# Tuning a minibinder against an Enterobacteriaceae choline transporter

The landmark of this site on the Enterobacteriaceae choline transporter is a leucine that meets two binder helices at once. It belongs to a hydrophobic patch between target helices, bordered by acidic side chains.

Target sequence: MKRFMDDVIQPAMTLVQEELNKQGTISHISDAVEDRIRLEVDLGNELNFIYEVRLRGYSSPTFALAAMDNNEQQTEQHRYYRAEVYLKEGGQNYDVMGWNQEQLINDILDQYEKHLHFLHLVR

Starting minibinder, 81 residues: DREIRRALRRLRREFFPSLRELLAEEDATEEDIEEIVSEFQQEAREIASRSPNPERLQKRVDSSFDLYRRIFLRLHRERRS

Co-folded model of the target and the binder:
Amino acid sequence: MKRFMDDVIQPAMTLVQEELNKQGTISHISDAVEDRIRLEVDLGNELNFIYEVRLRGYSSPTFALAAMDNNEQQTEQHRYYRAEVYLKEGGQNYDVMGWNQEQLINDILDQYEKHLHFLHLVR
Amino acid sequence: DREIRRALRRLRREFFPSLRELLAEEDATEEDIEEIVSEFQQEAREIASRSPNPERLQKRVDSSFDLYRRIFLRLHRERRS
């Protein structure tokens, strides 16, 4: 699970951050909080672009399965993980677990361009 | 103005999937990547030429596509190393 953050998320964000900085756009990666990696792009007087991935663990719908414990043998509880993207506003997220580095880079750039369009920086 | 933004959004919706399909090909070359990026950049510049301030918008288009070019050529090179 942390292998996905180290093998896919970190390298993808690093590549984007380095190329942005080479172009003169200040950006940095924050990874001090366990299970979170955040790319932030400084847009001066405009709202910064933020792309944060959080590794989150979930259980299967065990409440329904727990109610069935009286029926038979114990039902196994299954945990699964999501790598959830959080953007600066809205609070919505989506799962990118299992993506490769290229897919993630494409998404970072797509979300970055949507952010710039929202701020009308392409006007 | 709204029409220009809408057209650029449509172009972007076509660009990233097209680039992703190209990069999925085992024999994609740097020239293939340059060609697809340049084709979309040229179309984006044409759309931008219709804006009230075409030079400013074309400059932003060029900056965006330069970023895409640098990133995807680097990604392609790293896969070959």

That leucine is the target's L109. The binder lays helix 3 across the patch, with helix 1 alongside, and each round modifies the working design, meaning the best one so far. All structures and outcomes here are computed, with no assay behind them.

## Round 1

The swaps are R70->M and R74->H on helix 3. Both arginines form salt bridges with target E19, and R74 also reaches E18 and L15. For binding, the pair is predicted to be strongly detrimental.

M70 still touches target E19 and H74 touches L15, but the salt bridges vanish, as do hydrogen bonds from binder S63 and D66 to target Q23. This acidic edge probably needs a positively charged partner.

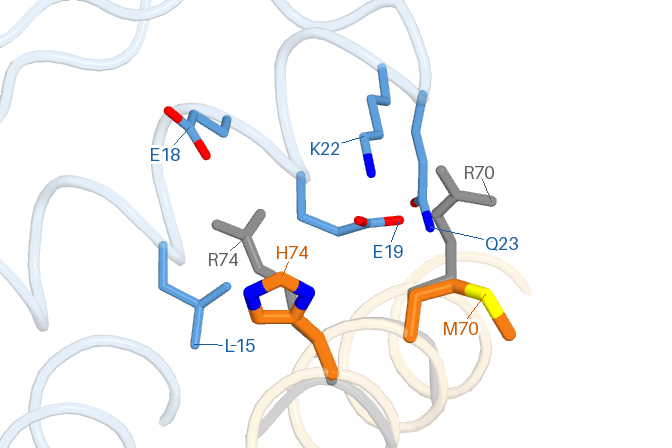
R70->M and R74->H near target L15, E18 and E19, with old side chains gray, new ones orange and target residues blue. In every panel, a dashed line is a polar contact in that particular model; the description keeps to bonds found in a majority of the models.

## Round 2

Next come L57->G and S63->P on helix 3. L57 grazes target V122, while the S63 backbone hydrogen-bonds to target Q23. Compared with the working design, these swaps are predicted to reduce affinity sharply.

The binder no longer has a reliable placement. Glycine makes helices floppier and proline interrupts their backbone hydrogen bonds, so either could undermine the main contact helix.

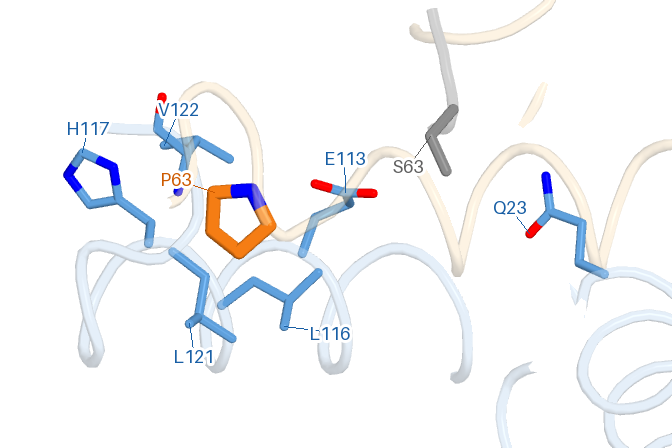
S63->P overlaid on the earlier pose, with target Q23, E113 and V122.

## Round 3

The binder is altered by R5->N on helix 1 and I71->F on helix 3. R5 only brushes target H117, whereas I71 nestles among target L15, V16, E19 and L109. The modelled grip loosens drastically.

No dependable binding arrangement emerges. A phenyl ring may be too bulky for the space isoleucine fills, though the swap at position 5 could contribute.

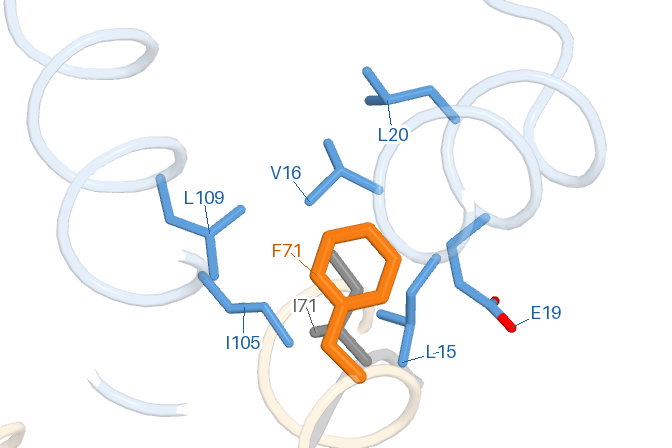
I71->F among target L15, V16, E19 and L109.

## Round 4

L23->Y changes a helix 1 residue resting against target E102, and R60->Y changes a helix 3 residue against target V122. This variant is expected to bind about as well as the working design.

Y23 keeps the contact with target E102, and Y60 shifts to target H120. These peripheral positions seem to accept rings without profiting from them, and neither swap is kept.

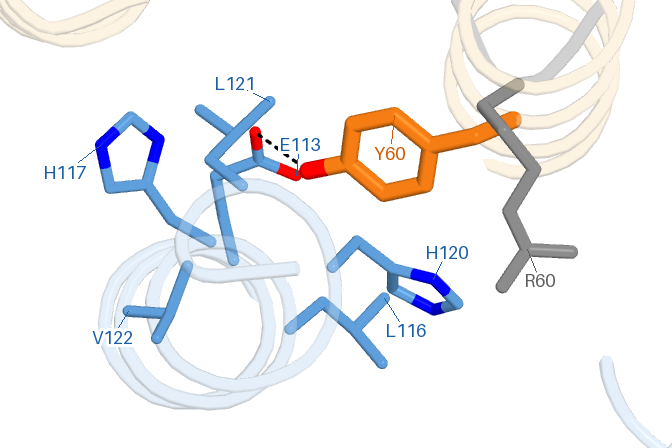
R60->Y near target H120, L121 and V122.

## Round 5

Here F16->Y accompanies I71->R. F16 reaches from helix 1 to target L109 and D110, and I71 sits in the hydrophobic patch. The computed effect on binding is severely detrimental.

The complex becomes too uncertain to read contacts from. Burying arginine's charge among target L15, V16 and L109 is a plausible cause, although the added hydroxyl on binder Y16 is not tested separately.

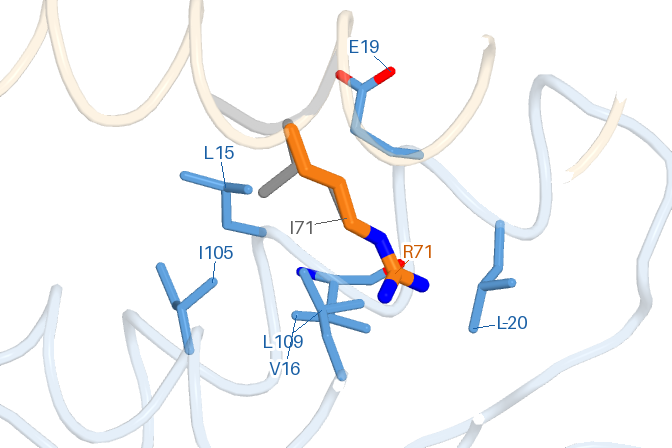
I71->R overlaid on the earlier pose, among target L15, V16 and L109.

## Round 6

The swaps are L23->I, beside target E102, and L67->M, where helix 3 leans on target E19 and L20. Relative to the working design, they are predicted to reduce affinity.

I23 and M67 retain those contacts. M67 also touches target Q23 and binder F16 gains target N106, but binder D66 loses its hydrogen bond to Q23. The longer methionine may disturb that polar contact, or the branched isoleucine may suit its helix less well.

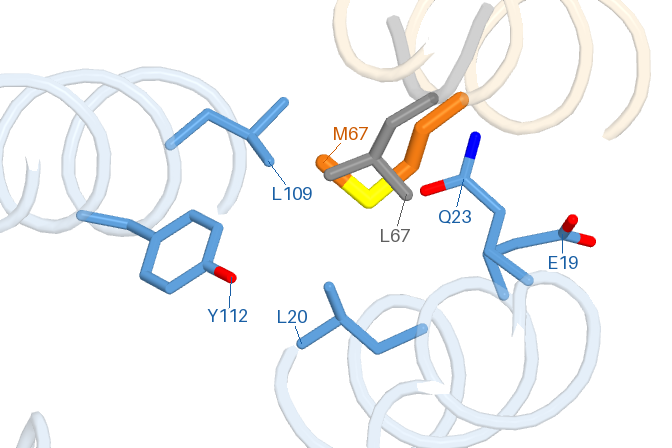
L67->M beside target E19, L20 and Q23.

## Round 7

The binder takes R20->Y on helix 1 and F72->N on helix 3. R20 skims target E102 and N106, while F72 lies against target I105, N106 and L109. The binder's predicted hold becomes far weaker.

There is no trustworthy pose to inspect. Small, polar asparagine probably cannot cover the surface that the ring does, though the effect of Y20 is unresolved.

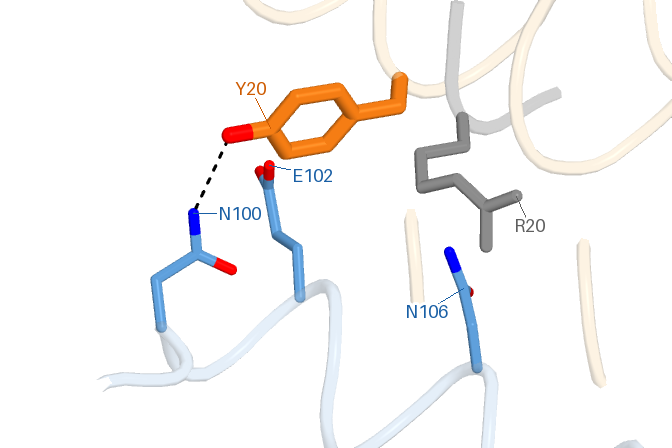
R20->Y near target N100, E102 and N106.

## Round 8

The same positions now receive R20->G and F72->Y, replacing the arginine near target E102 and the ring over target I105, N106 and L109. This variant is expected to bind more tightly than the working design.

Y72 stays against target L109 and hydrogen-bonds to N106, while G20 hardly reaches the target. Keeping the ring while adding a polar tip is the likeliest explanation, although the swaps are not separated. Both carry forward.

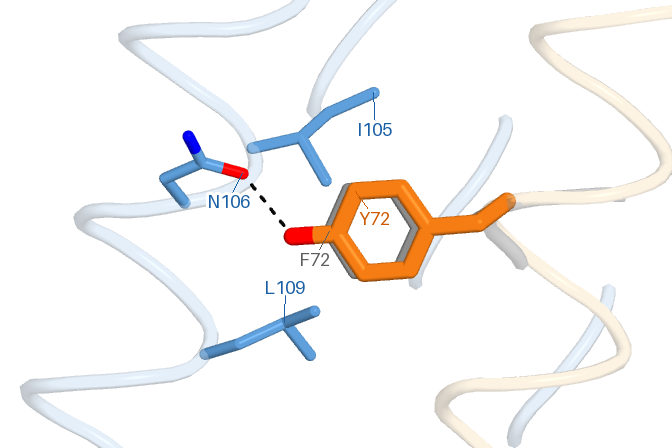
F72->Y against target I105, N106 and L109.

## Round 9

R5->Y is paired with S63->R. In the working design, R5 touches target L121, and S63 holds target Q23 through its backbone. For binding, the combination is predicted to be beneficial.

R63 keeps that bond, lies along target Q23, and adds hydrogen bonds to the Q23 backbone and T25. Y5 settles against target H117, and binder R12 gains a salt bridge to target D110. Arginine's reach into the loop and the new ring contact may both help. Both swaps stay.

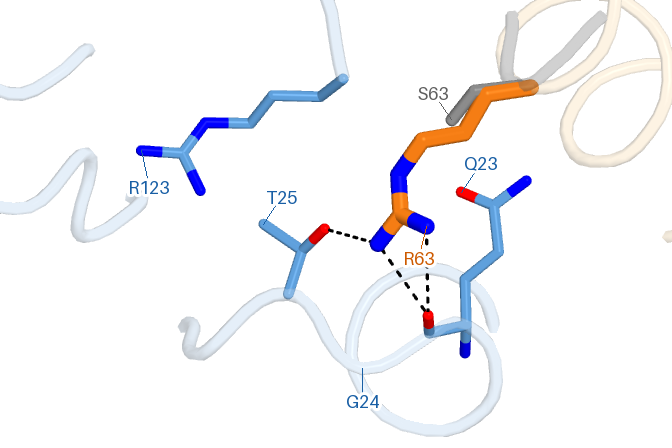
S63->R beside target Q23, G24 and T25.

## Round 10

R63->L replaces the arginine bonded to target Q23 and T25, and R74->Y replaces the one bridging target E18 and E19. Against the working design, this is expected to cut affinity greatly.

L63 retains only the backbone bond to target Q23, and Y74 only the contact with target L15. Bulk alone apparently cannot replace those polar interactions.

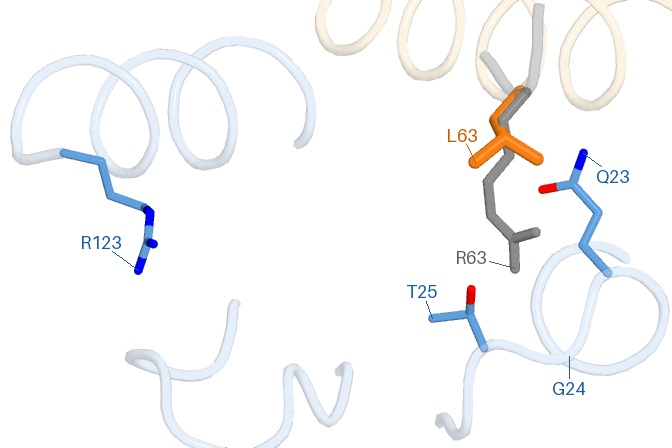
R63->L beside target Q23, G24 and T25.

## Round 11

The binder is changed by R60->K and R74->D. R60 currently pairs with target E113 and touches L121 and V122, while R74 pairs with target E18 and E19. The predicted grip loosens.

K60 merely grazes target H120, and D74 puts negative charge near target E19. Binder R12 also loses its bridge to target D110. Binder I71 and L75 pick up extra packing, but seemingly too little to offset the poorer charge pairing.

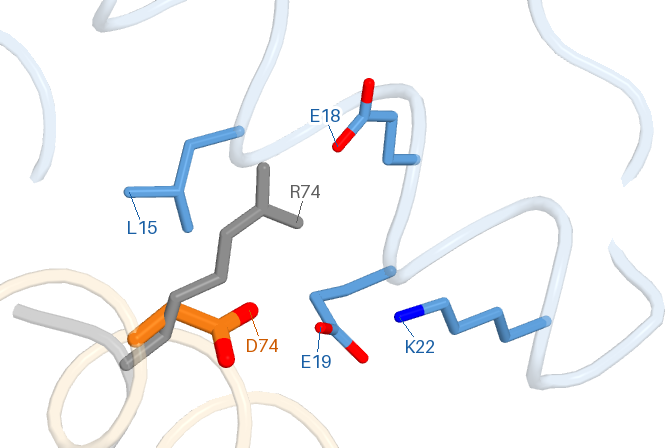
R74->D near target L15, E18, E19 and K22.

## Round 12

R63->K comes with Y68->R, both on helix 3. R63 engages target Q23 and T25, while Y68 contacts target L109 and hydrogen-bonds to E113. The variant should match the working design in predicted affinity, more or less.

K63 still reaches target Q23 and T25, R68 forms a salt bridge with target E113, and binder Y5 gains target H120 and L121. These gains may balance the lost ring packing. Neither swap is adopted.

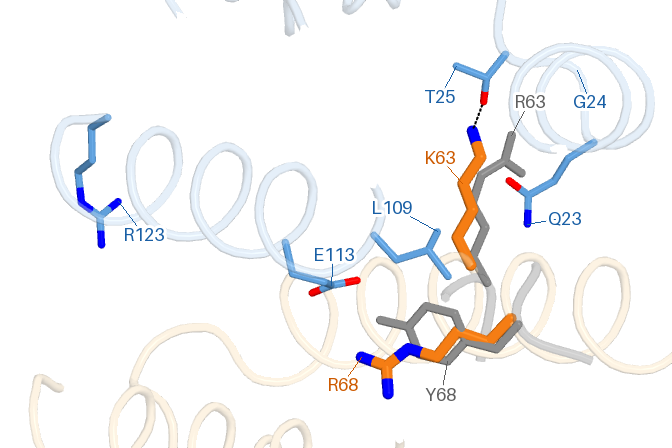
R63->K and Y68->R with target Q23, T25, L109 and E113.

## Round 13

R2->D and R13->L change two helix 1 residues that make no consistent target contact. The predicted effect on binding is beneficial.

D2 only brushes target H117 and L121, and L13 remains uninvolved, so their own contacts do not explain the result. Elsewhere, binder R9 gains a salt bridge to target D110 and contact with K114, and binder Y72 reaches target E102. Removing positive charge might help this arginine-rich helix settle. Both swaps carry forward.

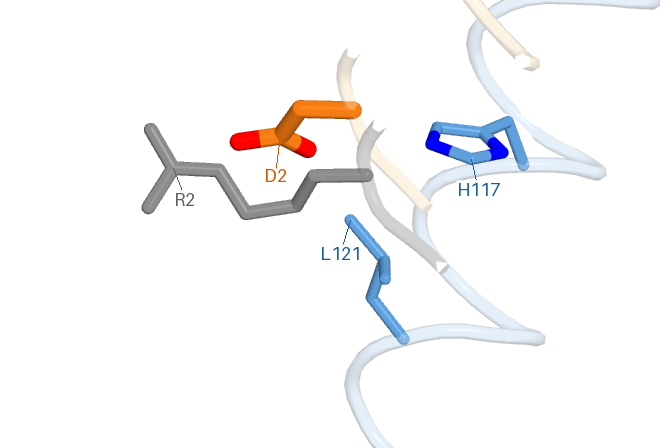
R2->D near target H117 and L121.

## Round 14

The swaps are L67->K and R79->D on helix 3. L67 now rests on target E19, L20 and L109, and R79 forms a salt bridge with target E102. Compared with the working design, affinity is predicted to fall steeply.

The binder cannot be placed with confidence. Lysine would bring charge against the target's leucines, and aspartate would face another acid, so either could be responsible.

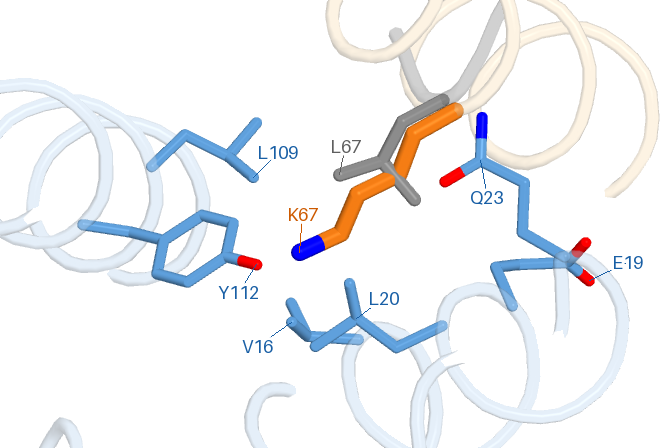
L67->K overlaid on the earlier pose, near target E19, L20 and L109.

## Round 15

The binder receives L67->E and R74->Y, changing the leucine against target E19, L20 and L109 and the arginine paired with target E18 and E19. Its modelled hold weakens greatly.

Again, no reliable complex appears. Glutamate would sit in a largely nonpolar spot beside target E19, just as a nearby positive charge is removed, which probably compounds the mismatch.

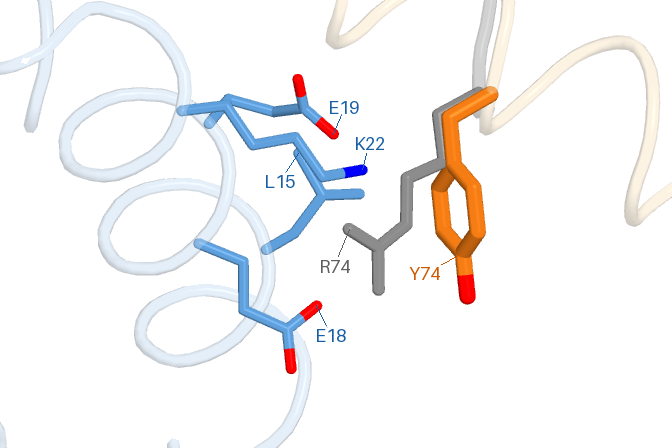
R74->Y overlaid on the earlier pose, near target L15, E18 and E19.

## Round 16

S38->A alters a helix 2 residue with no lasting target contact, and D66->E lengthens the helix 3 side chain that hydrogen-bonds to target Q23. This variant is expected to bind about as tightly as the working design.

A38 stays out of the interface, E66 only skims target Q23, and binder L67 loses contact with target L109. The D66 hydrogen bond therefore looks dispensable here. Neither swap is kept.

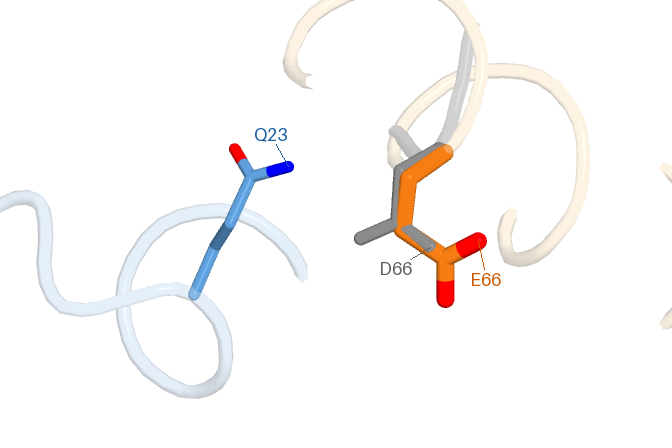
D66->E beside target Q23.

## What the predictions favor

The best design is the one from round 13, carrying R2->D, R5->Y, R13->L, R20->G, S63->R and F72->Y. It is predicted to bind far better than the start, with a confidently modelled interface.

Final sequence: DDEIYRALRRLRLEFFPSLGELLAEEDATEEDIEEIVSEFQQEAREIASRSPNPERLQKRVDRSFDLYRRIYLRLHRERRS

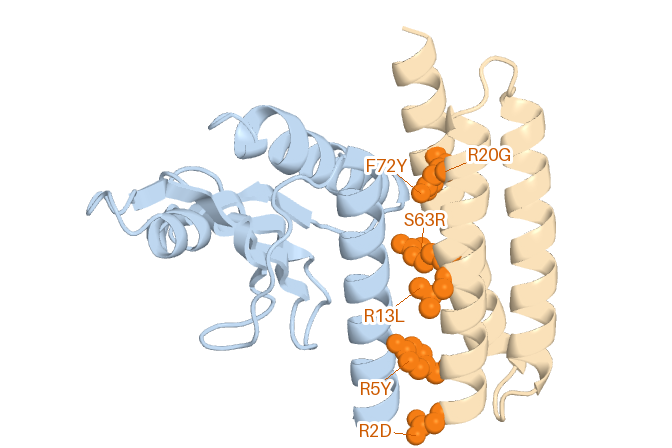
The final complex, with the target pale blue, the binder pale orange and side chains that differ from the start as orange spheres.

The predictions favor a nonpolar center, with binder L67, I71 and L75 covering target L15, V16, L20, I105 and L109, supported by binder F16. At position 72, they favor a ring, apparently best as a tyrosine that can hydrogen-bond to target N106 and E102.

Around that center, they favor long, positively charged side chains. Binder R70 and R74 face the target's E18/E19 edge, R79 meets target E102, and R9 and R12 meet target D110. Arginine or lysine at binder position 63 reaches target Q23 and T25, and tyrosine or arginine at 68 serves target E113. Arginines without a target partner appear expendable.

Since the swaps come in pairs, individual blame is an inference. Even so, the predictions argue against charge at binder 67 or 71, a bulky ring at 71, a small polar residue at 72, giving up the positive charge at 74, and helix breakers within helix 3.